Interviewer: The target is a YbaB/EbfC family DNA-binding protein from Ammonifex: MWELSGLGDLLNKVGKIAEALKESRVEVQGKWVTLVFNGMQEVLRIRVAPEGCKDIGKLEADLARTFNQGLILSRQAAKKKIEEITGWSIPEIPGLL

The starting binder is an antibody Fv: VH: EVQLVESGGGLVQPGGSLRLSCAASGFDLDNNTIHWVRQAPGKGLEWVASISLLMEEISYADSVKGRFTISADTSKNTAYLQMNSLRAEDTAVYYCARGGYAEYNDVYYNNNGLGYWGQGTLVTVSS VL: DIQMTQSPSSLSASVGDRVTITCRASQSIYSKLAWYQQKPGKAPKLLIYSASTLQSGVPSRFSGSRSGTDFTLTISSLQPEDFATYYCQQYKSSYPLTFGQGTKVEIK

Here is the predicted structure of the unmutated complex.
Amino acid sequence: MWELSGLGDLLNKVGKIAEALKESRVEVQGKWVTLVFNGMQEVLRIRVAPEGCKDIGKLEADLARTFNQGLILSRQAAKKKIEEITGWSIPEIPGLL
Amino acid sequence: EVQLVESGGGLVQPGGSLRLSCAASGFDLDNNTIHWVRQAPGKGLEWVASISLLMEEISYADSVKGRFTISADTSKNTAYLQMNSLRAEDTAVYYCARGGYAEYNDVYYNNNGLGYWGQGTLVTVSS
Amino acid sequence: DIQMTQSPSSLSASVGDRVTITCRASQSIYSKLAWYQQKPGKAPKLLIYSASTLQSGVPSRFSGSRSGTDFTLTISSLQPEDFATYYCQQYKSSYPLTFGQGTKVEIK
């Protein structure tokens, strides 16, 4: 439930949240791929090891797995940052923040 | 096994130059950030410079901007710190360091702590 | 720049004591804080990252906590090998990285 006394505080914190998420970095490594996300779940960098290019099927599998784990980590980092800025306790919801 | 080995320290006069090397093994420099952190005798730790080949970013502490240059040679898997116009206050043990990893469901992520350090190399700037 | 103020600068304790070291950031750094142990003549060793997460291989007697801009490293039962200097370090997403001045822990 959002209280009226908290509206100004929430609006100020939305700006801090957006800035903090955009500046955050989550760097993850699979077997052949390295990915960098920010807290807005944007992919900032992809790097593929040349050895991974020897078997495209295995590379694609590694990429899909590494991407999915990186997205989970990005959401977890965003959740933690939002909790730290707001003081809220955000419940775990599988597949969400 | 992840290892970092510094070399190139020594005695140098004020105004002189020195190049430090940080040889990396057990990981690719291309995918990591290397930091130089120094410690003056009897003093605390001071960050000096960082290079991320992954993000193509370089940063320097204000105390060394314009005098020090960080670089890397990926063919040798080695980072460098070129130190020019050295001053007595640059006297320190210089460490190179890399971010630590944490594991999550069979992937590794940078935990942003400095989890791997070299042994350090001493730089003495004295007349 | 973000200043990290550590206290105490030194302390003496007996084996088995609970030891607490504090670190205050000059502005909010959220949980972007690491703790290091450094023994004489050696490189620092990472103990804790993200304010409270224990680095792999670090004994469970070490723990970290955060209250606002105040951070605490606790050694629940001091061991002889814990003689060292401890540093906090902030790594909020922009440089410079800054360290506290250190806390020397001496074993009686």

Where does it sit?

Designer: Across the target's strands, around E27, Q29, R45 and R47, and along its helical stretch from R65 to I85. All structures and effects here are computed predictions about the interface, not measurements. HC and LC mark the binder's heavy and light chains, each numbered sequentially. CDR-H2 lies on the strands, CDR-H3 pairs with the backbone of target E27 and Q29 while reaching the helix, and CDR-L1 meets target K81, E84 and I85.

Interviewer: What does HC E56D do in CDR-H2?

Designer: Its predicted effect is neutral. Aspartate is one carbon shorter than glutamate but still forms the salt bridge to target R45, so either length seems to serve. The starting design stays.

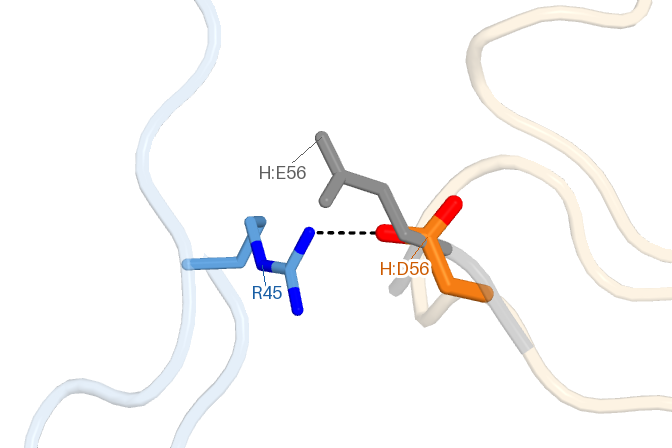
HC E56D beside target R45, with the old side chain gray, the new one orange and the target blue. Each close-up shows one of several predicted models, with close polar atoms joined by dashes; a bond that most other predictions lack is treated as absent in the text.

Interviewer: And HC Y108L, in CDR-H3?

Designer: The prediction is essentially unchanged, and the mutation is not kept. This position hydrogen-bonds to target Q29 backbone to backbone. Leucine preserves that bond, suggesting the aromatic ring is dispensable.

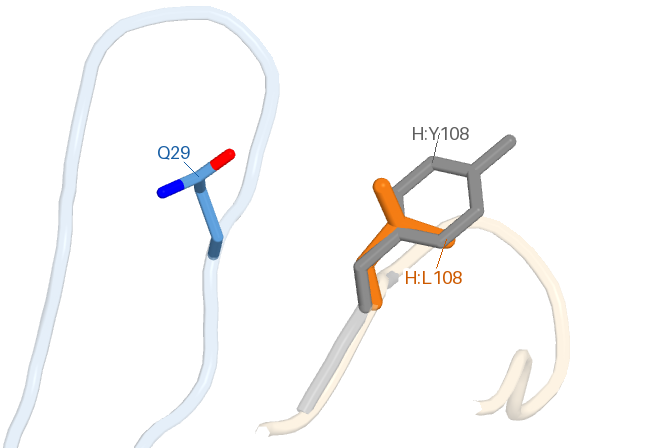
HC Y108L beside target Q29.

Interviewer: What about combining HC D30N, N31S, L54F and Y109V?

Designer: Together they have a neutral predicted effect, so none is retained. HC F54 keeps the leucine's strand contacts and adds target I46. The smaller HC V109 holds target L73 but loses V28. HC N30 keeps its contacts with target R47, and HC S31 remains peripheral. Elsewhere, HC Y104 loses its hydrogen bond to target Q76. Gains and losses may cancel.

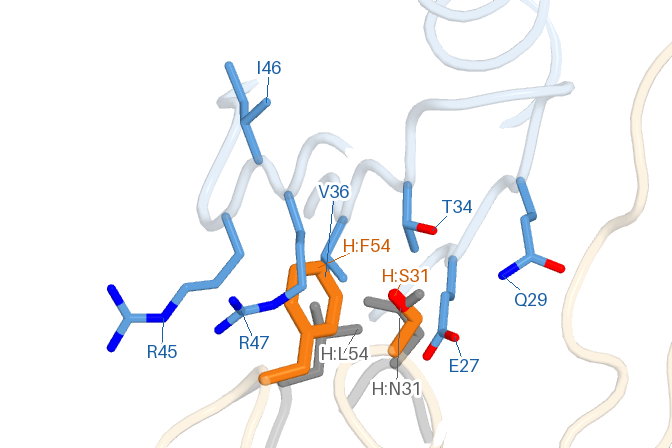
HC L54F and N31S with target T34, V36, R45, I46 and R47.

Interviewer: How does HC Y108I fare?

Designer: The predicted effect is strongly negative. Where tyrosine paired with the backbone of target Q29, this candidate cannot be placed reliably at all. Since leucine is tolerated, I infer a problem of shape: isoleucine branches right beside the backbone and may disturb the pairing.

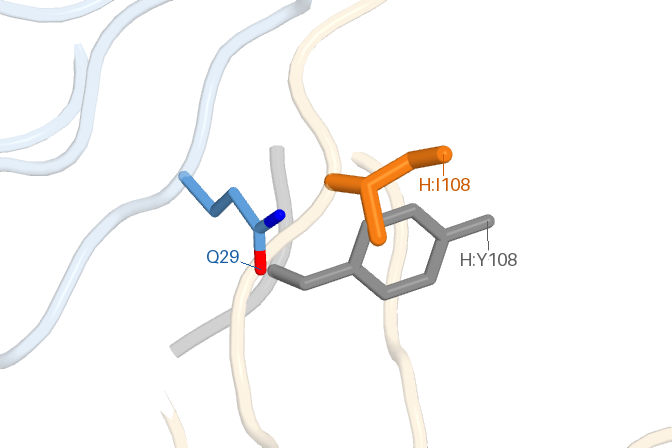
HC Y108I with target Q29.

Interviewer: Take HC L53F and L54Y with LC S31T and S50N.

Designer: That set has a large negative predicted effect, and no dependable binding arrangement emerges. Originally HC L54 nestles against target T34, V36, R45 and R47, and LC S31 hydrogen-bonds to target E84. HC L53 and LC S50 only graze the target. All four replacements are bigger, so crowding is plausible, but no single one can be blamed.

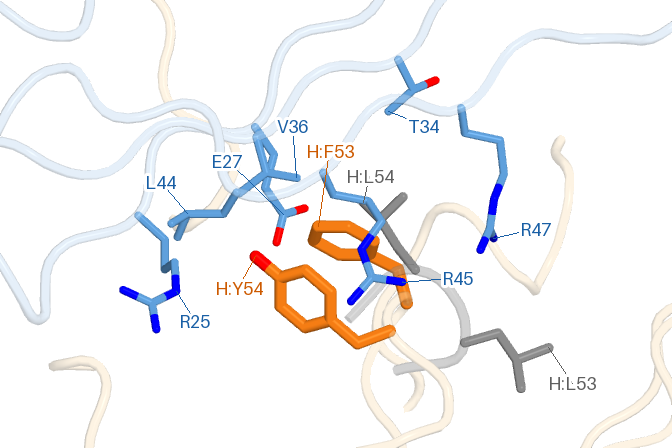
HC L54Y and L53F laid onto the earlier design's pose, near target T34, V36, R45 and R47.

Interviewer: What happens with LC K32E, in CDR-L1?

Designer: The predicted effect is strongly positive, making this the best design so far. The binder's lysine sat close to target K81, putting two positive charges together. Glutamate turns that likely repulsion into a salt bridge. Some heavy-chain packing also appears, including HC M55 against target R45, but the charge reversal is the most direct explanation.

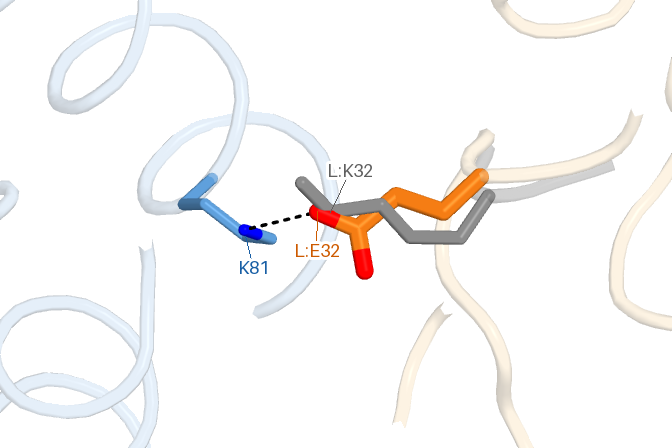
LC K32E beside target K81.

Interviewer: From there, what about HC I34V and N110T with LC E32S and L97I?

Designer: Their predicted effect is sharply negative, so LC E32 stays. Serine gives up the salt bridge to target K81. HC T110 keeps the hydrogen bonds to target E27 but loses the asparagine's packing there. HC 34 and LC 97 have no lasting target contact before or after. The missing bridge is a likely contributor, though it is not isolated.

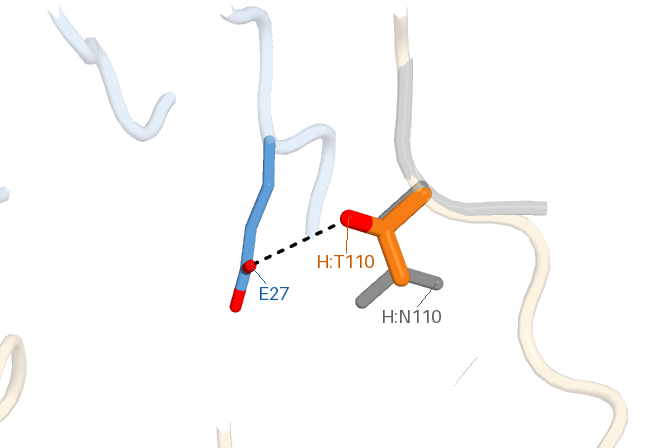
HC N110T beside target E27.

Interviewer: And HC L53R, in CDR-H2?

Designer: It makes little predicted difference and is not adopted. Both residues hydrogen-bond to target R47 through their backbone, which needs no particular side chain.

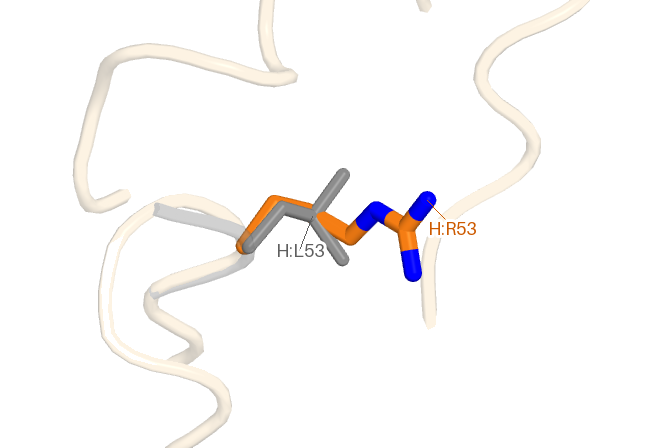
HC L53R, with no target residue near enough to draw.

Interviewer: What comes of HC N32Y, E56D and G99D with LC S94G?

Designer: A positive predicted effect, and all four join LC E32 in the best design so far. In CDR-H1, HC N32 had no stable contact, whereas the longer tyrosine lies against target Q29 and hydrogen-bonds to it. HC D56 keeps the bridge to target R45, while HC 99 and LC 94 still make no consistent contact. Elsewhere, HC E57 gains a salt bridge to target R25, HC Y101 packs against target E27, and LC S93 bonds to the backbone of target E23. The new tyrosine is an appealing explanation, but the credit belongs to the group.

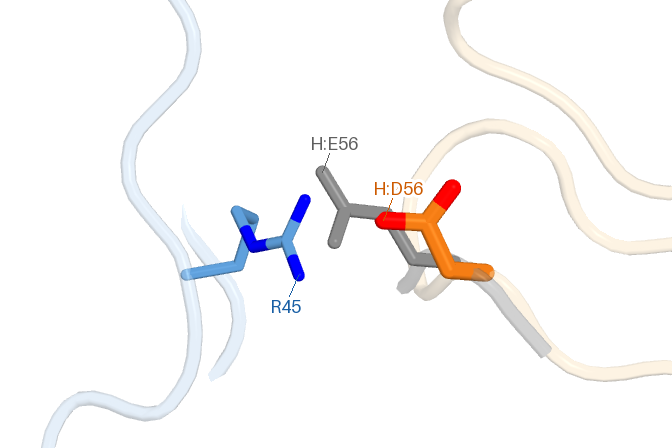
HC E56D beside target R45.

Interviewer: How about HC D56E, E57I and Y108L with LC E32S?

Designer: Here the predicted effect is negative, and the candidate is dropped. HC I57 cannot keep the salt bridge to target R25, nor LC S32 the one to target K81. HC E56 and L108 preserve their positions' contacts, and swaps at each were neutral alone. That points toward the lost charges, despite a new bridge from HC D30 to target R47.

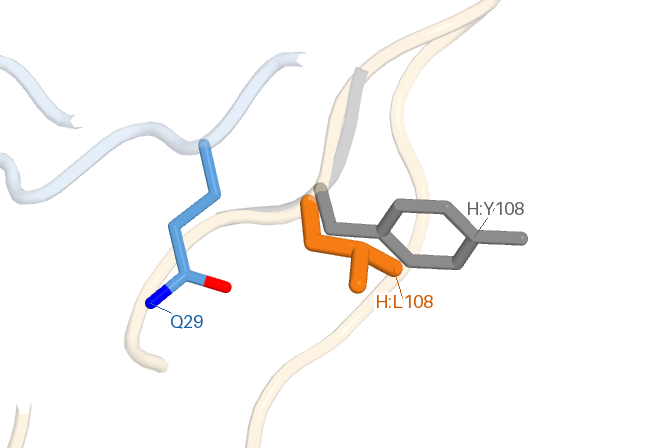
HC Y108L next to target Q29.

Interviewer: What does HC Y101W do in CDR-H3?

Designer: Its predicted effect is neutral, so tyrosine stays. The broader ring adds target V28 to the packing against E27 and Q29, but the hydrogen bond to target E27 disappears. It looks like an even trade.

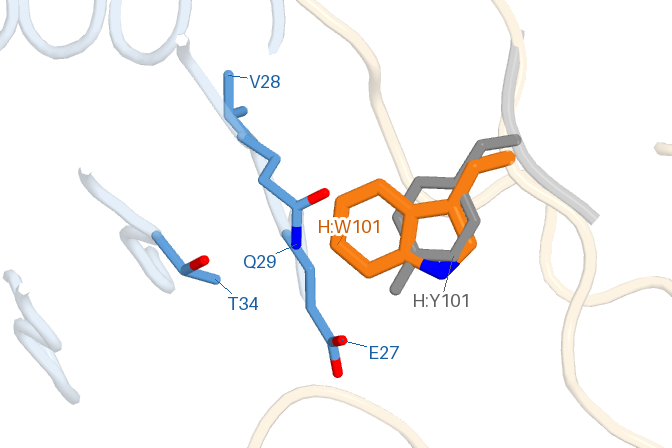
HC Y101W with target E27, V28, Q29 and T34.

Interviewer: And HC N105Y, in the same loop?

Designer: That has a strongly negative predicted effect. Asparagine fits against target Q69 and hydrogen-bonds to it; with tyrosine, the model finds no trustworthy placement for the binder. Perhaps a bulky ring cannot fit where the compact amide meets the helix.

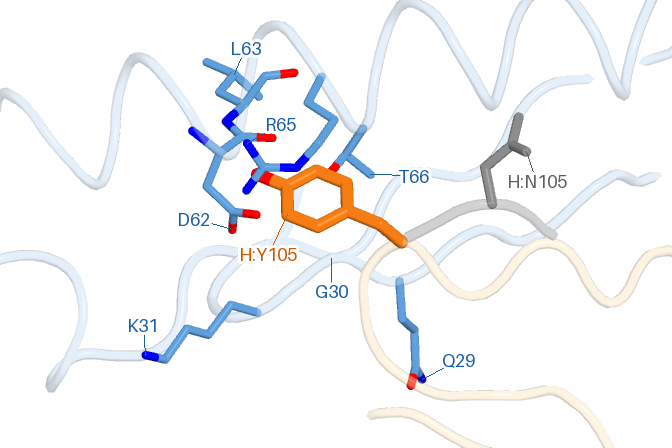
HC N105Y laid onto the earlier design's pose, near target Q29, G30, D62, R65 and T66.

Interviewer: What about HC L53R on the current background?

Designer: Again the predicted effect is neutral, and leucine remains. Either side chain only brushes target R47 here, consistent with a position at the margin of the interface.

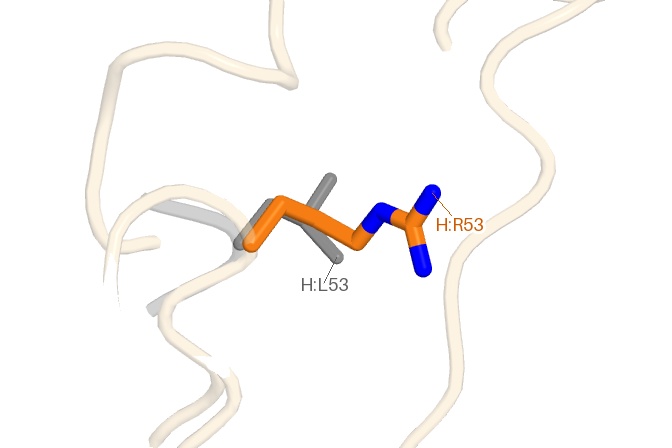
HC L53R, with no target residue within drawing distance.

Interviewer: Consider HC N31Q, Y101N and Y108I with LC S93A.

Designer: The predicted effect is heavily negative, with the complex too uncertain to read new contacts. Beforehand, HC Y101 and Y108 engage target E27 and Q29 between them, LC S93 contacts target E23, and HC N31 is marginal. HC Y108I was very damaging alone and may suffice to explain this, though the others could contribute.

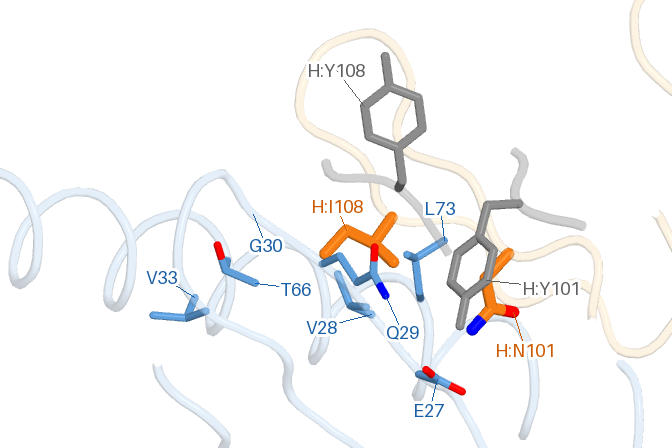
HC Y108I and Y101N laid onto the earlier design's pose, near target E27, V28, Q29 and G30.

Interviewer: And HC D30G, N31L, L54F and V107A?

Designer: These carry a large negative predicted effect, and the binder shifts on the target. HC F54 leaves the leucine's strand patch for target E23 and R25, while the formerly peripheral HC 31 now rests on target L44 and R45. HC G30 loses the backbone bond to target R47, HC A107 keeps only target V28, and the HC E57 bridge breaks. HC F54 stayed in place in an earlier combination, so it seems insufficient to explain the shift.

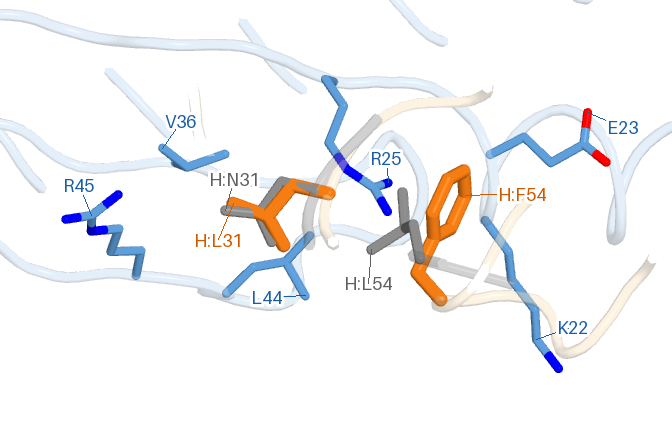
HC L54F and N31L, with the old binder laid onto the new pose, near target E23, R25, V36, L44 and R45.

Interviewer: Which design comes out best overall?

Designer: The one carrying HC N32Y, E56D and G99D with LC K32E and S94G. Relative to the start, the predicted effect is strongly positive, and its interface is modelled with confidence. Its sequence is: VH: EVQLVESGGGLVQPGGSLRLSCAASGFDLDNYTIHWVRQAPGKGLEWVASISLLMDEISYADSVKGRFTISADTSKNTAYLQMNSLRAEDTAVYYCARDGYAEYNDVYYNNNGLGYWGQGTLVTVSS VL: DIQMTQSPSSLSASVGDRVTITCRASQSIYSELAWYQQKPGKAPKLLIYSASTLQSGVPSRFSGSRSGTDFTLTISSLQPEDFATYYCQQYKSGYPLTFGQGTKVEIK

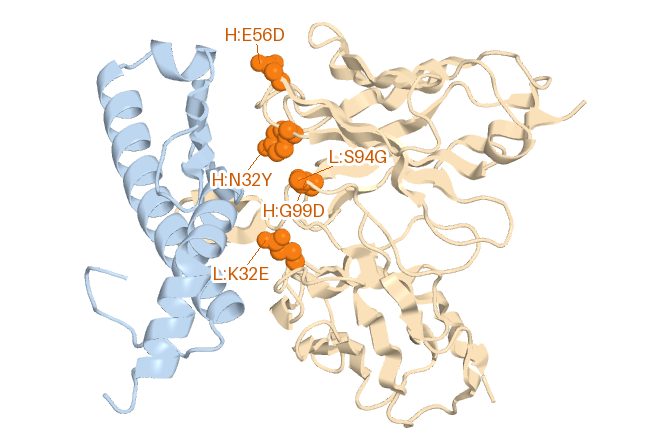
The whole final complex, with the target pale blue, the binder pale orange and the side chains that differ from the start as orange spheres.

Interviewer: So what does this target want from a binder?

Designer: The predictions favor acidic side chains facing its basic ones. The clearest case is glutamate at LC 32 opposite target K81. Either acid at HC 56 suits target R45, and HC E57 pairs with target R25.

They also favor preserving the backbone pairing of HC 108 and 110 with target Q29 and E27, with tyrosine or leucine at HC 108. Around that, the modelled interface uses aromatic rings at HC 32 and 101, hydrophobic packing from HC L54, M55 and V107, and a compact amide at HC 105. HC Y104 and Y109 and LC Y30 cover the helix.

The predictions argue against lysine at LC 32, isoleucine at HC 108 and tyrosine at HC 105. Less certainly, because those mutations came in groups, they discourage removing the salt bridges or enlarging HC 53 and 54 together.